The target is a SWIM-type domain-containing protein from the Terrabacteria group.

Target sequence: MGLIEIASGDSVWRGMDYYENHKVVSWNKSGDSTYEGVVSGSNGESYKVYIDKLHPRKSICNCAFAEGRRVVCKHMIALYFTSEPEAAKDFLKQAEEWEREEEERVKRHYEDLRKYVKSLSKAELQERLYNALVELEERRNRYW

Starting binder: KLSRREFFRLMYLIARISVLNGLDYDEFFDIFKEVRRRLGYPRLRKRLRHRYQYRMYKAFKEAKRLLQ

Nothing here is measured in a lab: every structure and every effect is a computed prediction.

## Mutant 1

What does Tyr25Phe, in the binder's second helix, do? The modelled interaction gets stronger. Both rings lie against target Arg14 and Asp17, so the hydroxyl seems dispensable, although these unchanged contacts do not explain the gain. This mutant becomes the reference, the best design so far, on which further changes are made.

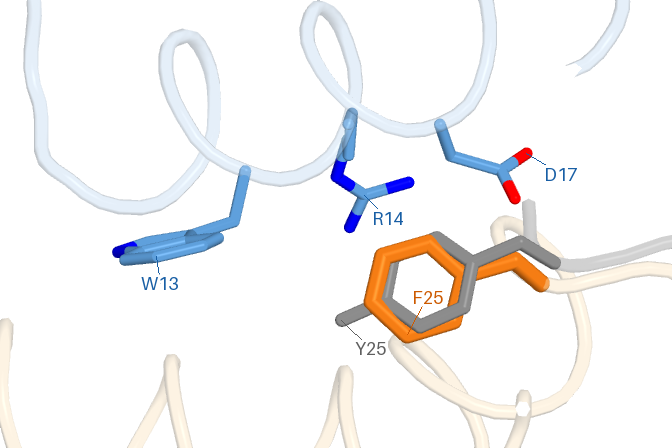
Tyr25Phe beside target Trp13, Arg14 and Asp17, with the old side chain gray, the new one orange and target residues blue. Each close-up shows one of several predicted models, with close polar atoms joined by dashes; only those that persist from model to model count as bonds in the text.

## Mutant 2

How does Arg51His, in the third helix, compare? It is predicted to be neutral. Arginine touches target Trp98 and forms a salt bridge with Glu102, while histidine simply rests against Glu99 and Glu102. Binder Lys58 gains a bridge to target Glu99, which may compensate. The reference stays.

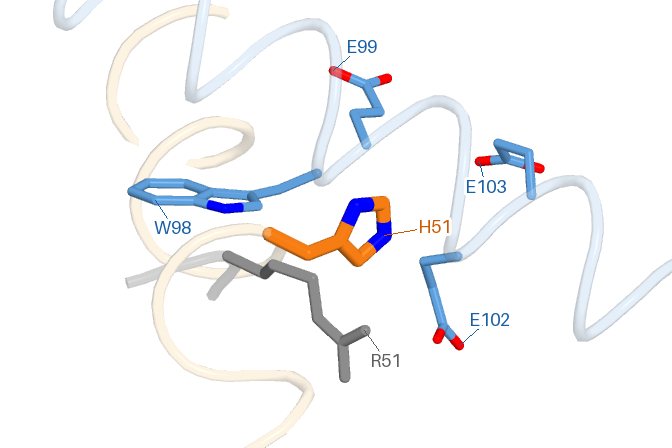
Arg51His with target Trp98, Glu99, Glu102 and Glu103.

## Mutant 3

What follows from combining Arg55Ala and Lys61Leu in the third helix? Predicted affinity falls, and neither is kept. Arg55 gives up a salt bridge to target Glu99, whereas Lys61 only grazed Glu20. Neither replacement holds a contact. The lost bridge is the likelier cause, though the pair is not separated.

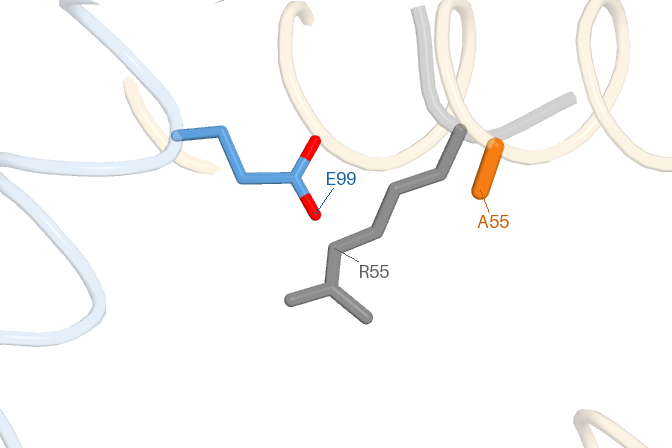
Arg55Ala with target Glu99.

## Mutant 4

Does His50Ala matter in the third helix? The calculation shows little difference, so the reference stands. Histidine touches target Val12, Phe91 and Trp98 and hydrogen-bonds to Trp13. Alanine retains only the Trp98 contact, suggesting that the others contribute little.

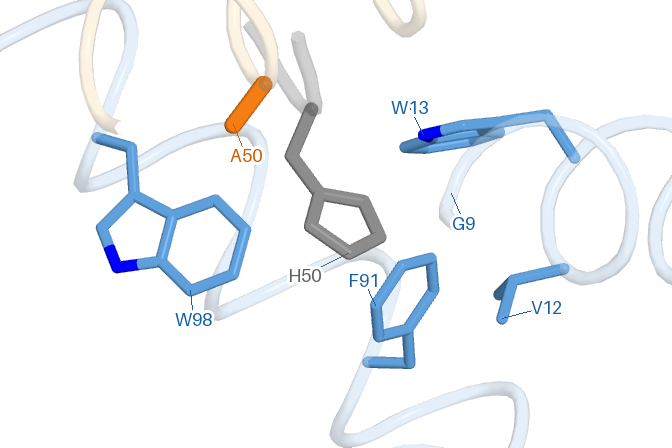
His50Ala with target Gly9, Val12, Trp13, Phe91 and Trp98.

## Mutant 5

How do Phe25His, Tyr54Asn and Lys64Pro fare together? They are strongly disfavored by the calculation, which finds no reliable binding arrangement, and are dropped. Phe25 had covered target Arg14 and Asp17, and Tyr54 had met Trp13, Ala95, Glu96 and Glu99. Smaller, polar replacements could spoil either patch. Lys64 had no lasting contact, but proline could disrupt the third helix.

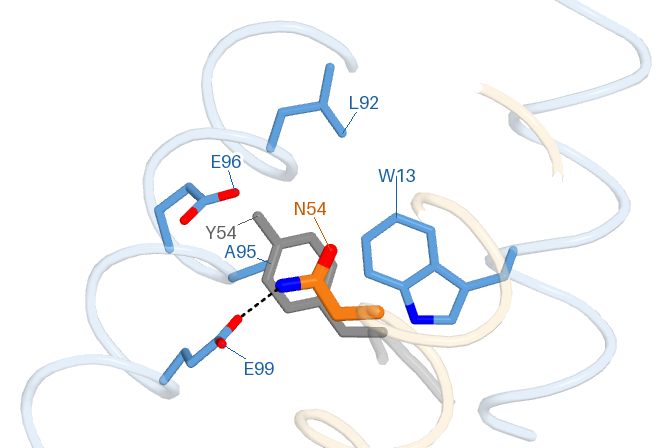
Tyr54Asn with target Trp13, Leu92, Ala95, Glu96 and Glu99.

## Mutant 6

What is the effect of Asp30Thr in the second helix? Predicted affinity holds steady. A salt bridge to target Arg14 becomes a hydrogen bond, so an uncharged polar partner apparently can suffice. The reference keeps aspartate.

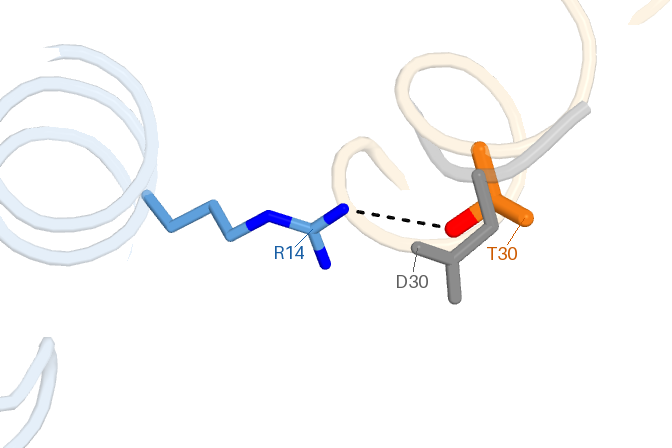
Asp30Thr with target Arg14.

## Mutant 7

What about Asp24Asn, in the loop before the second helix? The modelled interaction is essentially unchanged, and the reference remains. Both side chains hydrogen-bond to Ser42 in a target loop, a contact that needs no charge.

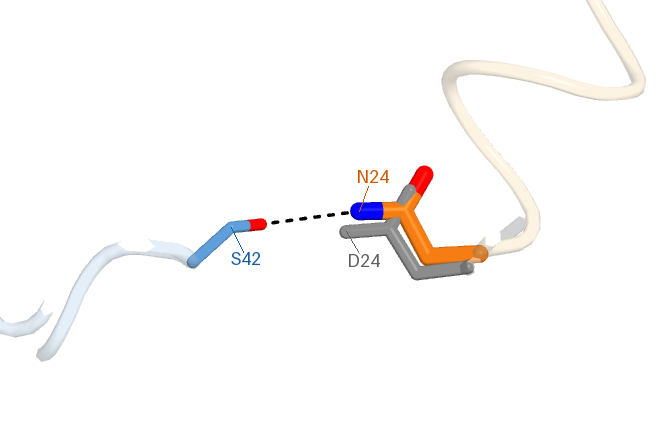
Asp24Asn with target Ser42.

## Mutant 8

How does the third helix take Arg49Tyr? The change is predicted to be beneficial and joins the reference. Arginine had no stable contact, but tyrosine settles against target Asp10. This added surface plausibly outweighs the hydrogen bond lost between binder His50 and target Trp13.

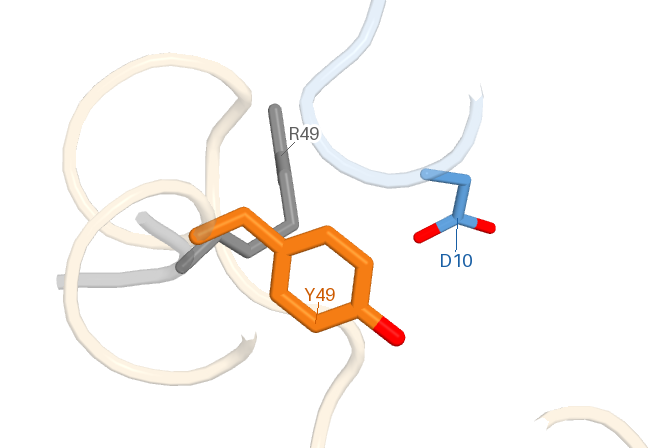
Arg49Tyr with target Asp10.

## Mutant 9

What happens with Leu23Lys in the loop, plus His50Arg and Gln53Leu in the third helix? Predicted affinity rises sharply, and all three are carried forward. Position 23 makes no steady contact either way. Arg50 keeps histidine's contact with target Trp98 but loses those with Gly9 and Trp13. Leu53 gives up glutamine's hydrogen bond to target Asp10 while staying against Gly9 and Trp13. A nonpolar side chain may suit that glycine and indole surface, but no single change can be credited.

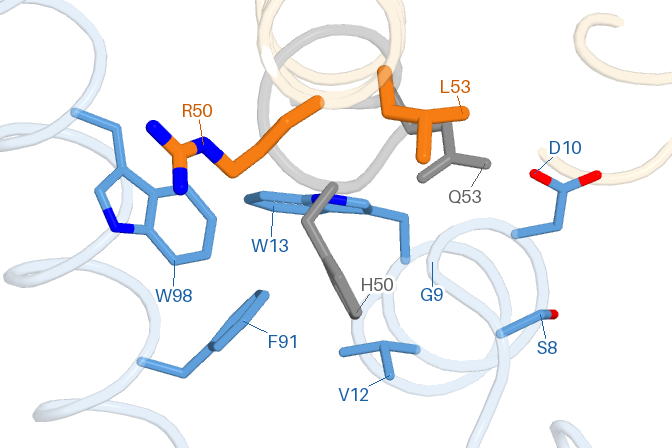
His50Arg and Gln53Leu with target Ser8, Gly9, Asp10, Val12, Trp13, Phe91 and Trp98.

## Mutant 10

What comes of Phe25Asn with the third-helix change Leu48Lys? The modelled interaction gets weaker, so both are discarded. Phenylalanine spans target Trp13, Arg14 and Asp17 in this reference, while asparagine reaches only Asp17. Position 48 loses just a glancing contact with target Glu102, making the missing ring the more probable cause.

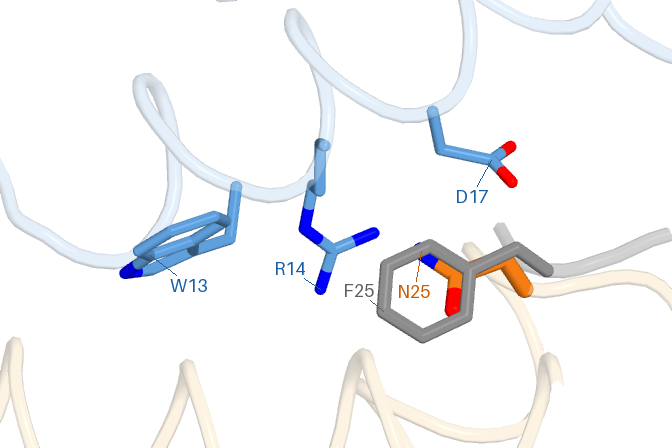
Phe25Asn with target Trp13, Arg14 and Asp17.

## Mutant 11

How does the combination of Asp30Gln, Arg47Asp and Arg55Tyr behave? It is predicted to be highly deleterious and is not kept. The three positions lose salt bridges to target Arg14, Glu102 and Glu99, respectively. Gln30 merely brushes Arg14, Asp47 has no steady partner, and Tyr55 rests on Glu99. Since threonine was tolerated at 30, removing positive charge near the target's glutamates may matter more.

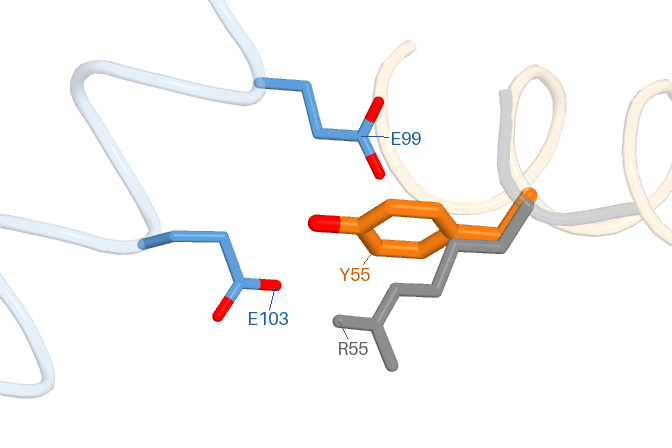
Arg55Tyr with target Glu99 and Glu103.

## Mutant 12

What do Leu53Tyr and Arg55Leu do together? The calculation disfavors them, leaving the reference in place. Tyr53 adds target Asp10 to the Gly9 and Trp13 contacts, but binder Tyr49 loses its hydrogen bond to that aspartate. Leu55 cannot form a salt bridge and scarcely reaches target Glu99. Either change could be responsible.

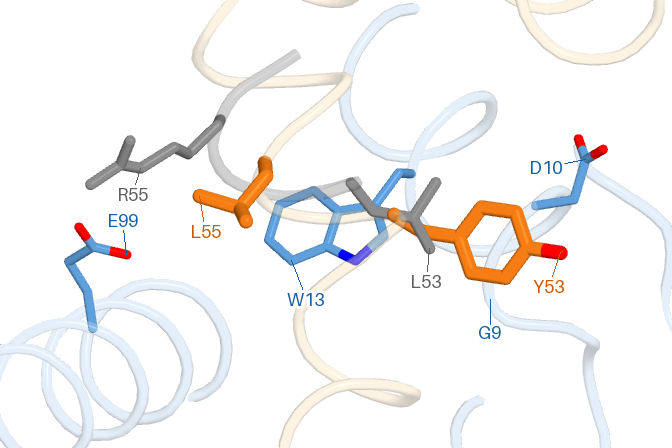
Leu53Tyr and Arg55Leu with target Gly9, Asp10, Trp13 and Glu99.

## Mutant 13

What does Arg47Ala do by itself in the third helix? Predicted affinity drops, and arginine is retained. It bridges to target Glu102 and lies against Arg105, whereas alanine holds neither. Binder Arg51 also loses its bridge to target Glu99. The long, positive side chain at 47 seems worthwhile despite the like charge nearby.

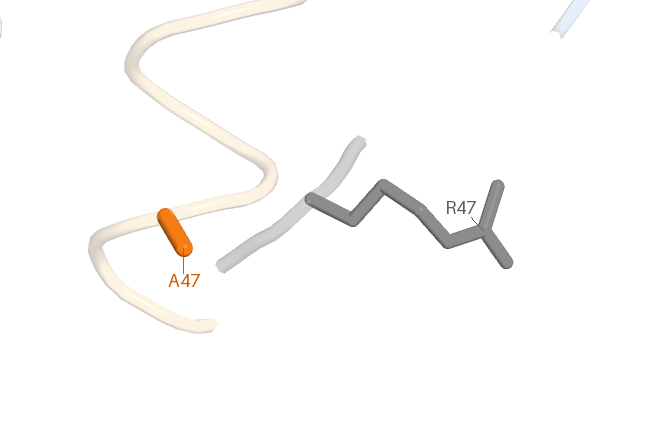
Arg47Ala, with the old binder laid onto the new pose and no target residue near enough to draw.

## Mutant 14

What results from Arg50Ala, Arg51Leu and Arg55Glu? The modelled interaction weakens, and the set is rejected. Ala50 still touches target Trp98. Leu51 trades a bridge to Glu99 for contact with Trp98. Glu55 replaces attraction to target Glu99 with a like charge, a plausible penalty, although all three changes strip positive charge from the binder.

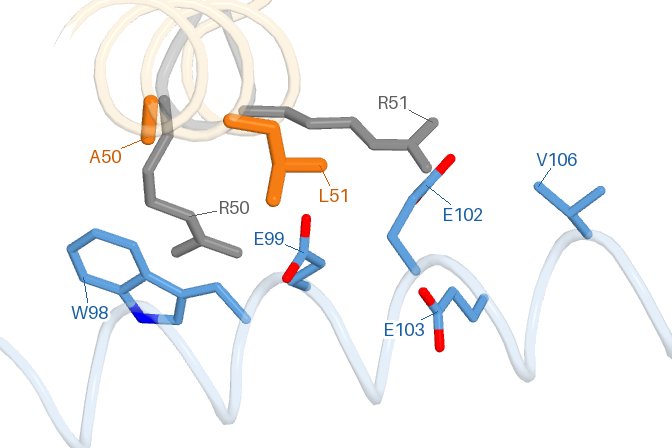
Arg51Leu and Arg50Ala with target Trp98, Glu99, Glu102, Glu103 and Val106.

## Mutant 15

How does Phe29Met play out in the second helix? It is predicted to be deleterious, so phenylalanine stays. Both residues contact target Asp10 and Arg14, but the binder shifts position. A flat, rigid ring may seat against the arginine better than a flexible chain does.

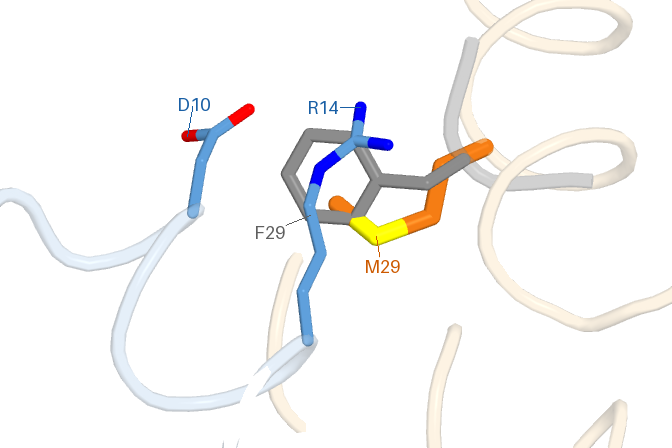
Phe29Met with target Asp10 and Arg14.

## Mutant 16

What happens when Arg51Leu is paired with Tyr54Ile? The pair is favored by the calculation and enters the reference. Leu51 loses the target Glu99 bridge and the Glu102 contact but reaches Trp98. Ile54 keeps tyrosine's contacts with target Trp13, Ala95 and Glu99 and adds Trp98. Meanwhile, binder Arg55 and Lys58 gain bridges to target Glu103 and Glu99, respectively. Nonpolar cover for the tryptophan, flanked by charge pairs, may explain the gain. Leu51 also appeared in mutant 14, so its value alone is unknown.

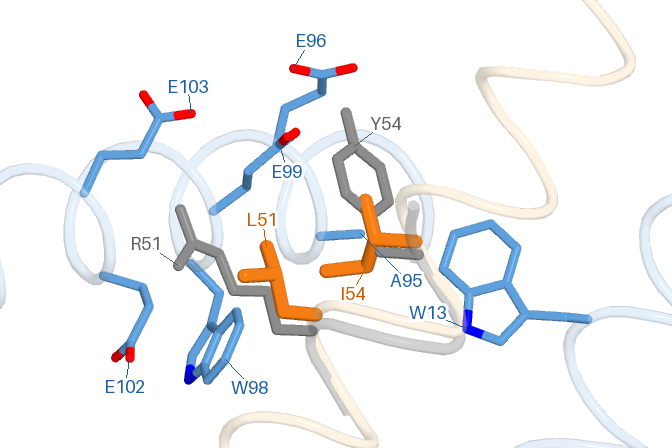
Tyr54Ile and Arg51Leu with target Trp13, Ala95, Glu96, Trp98, Glu99, Glu102 and Glu103.

## Mutant 17

What is the outcome of Phe25Val, Phe29Arg and Arg55Leu? Predicted affinity falls steeply, with no dependable placement of the binder, and none is kept. Both rings that flanked target Arg14 are gone, and an arginine at 29 could repel it. Leucine also cannot supply Arg55's bridges to target Glu99 and Glu103. Any of these losses could contribute.

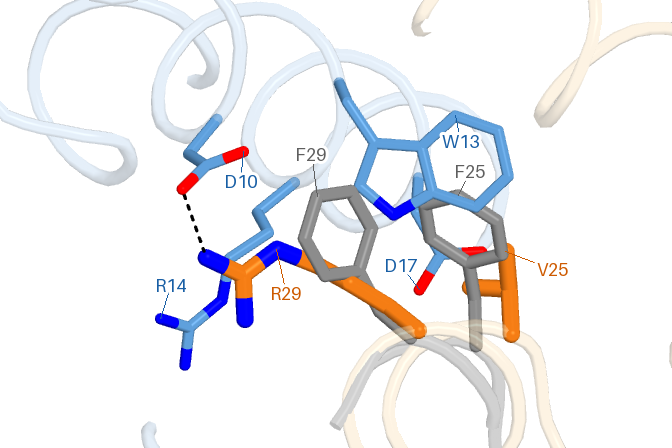
Phe29Arg and Phe25Val with target Asp10, Trp13, Arg14 and Asp17.

## The resulting design

The best design overall is mutant 16, carrying Leu23Lys, Tyr25Phe, Arg49Tyr, His50Arg, Arg51Leu, Gln53Leu and Tyr54Ile. Its interface is confidently modelled, and the calculation favors it far above the starting binder.

Final binder: KLSRREFFRLMYLIARISVLNGKDFDEFFDIFKEVRRRLGYPRLRKRLYRLYLIRMYKAFKEAKRLLQ

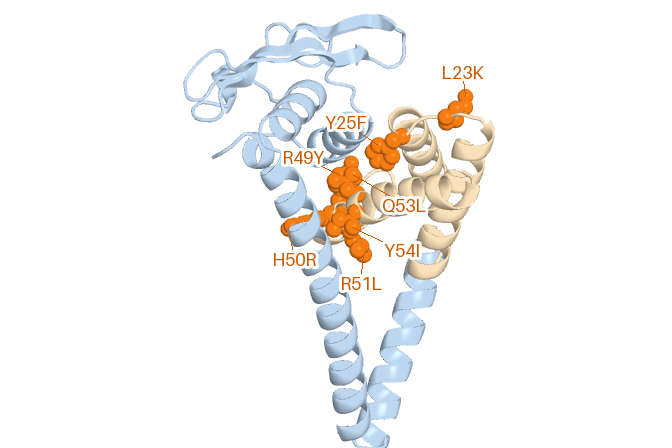
The final complex, with the target pale blue, the binder pale orange and side chains that differ from the start as orange spheres.

## What the target wants

Around target Arg14, the predictions favor phenylalanine at binder positions 25 and 29, with tyrosine at 49 against neighboring Asp10. Binder Asp26 bridges to target Arg14 and Lys74, and binder Tyr57 contacts Trp13, Met16 and Glu20, though neither position is varied. Positions 24 and 30 tolerate asparagine and threonine, and position 50 can be small.

Over target Trp13 and Trp98, the favored design places aliphatic side chains at 51, 53 and 54, although each arrives alongside other changes. Facing target Glu99, Glu102 and Glu103, the predictions favor positive charge: Arg47, supported by a single change, and probably Arg55, since every mutant replacing it fares worse, always with other changes present.

The predictions argue against removing the rings at 25 and 29, stripping or reversing the charges at 47 and 55, and, less certainly, putting a small polar residue at 54 or proline in the third helix.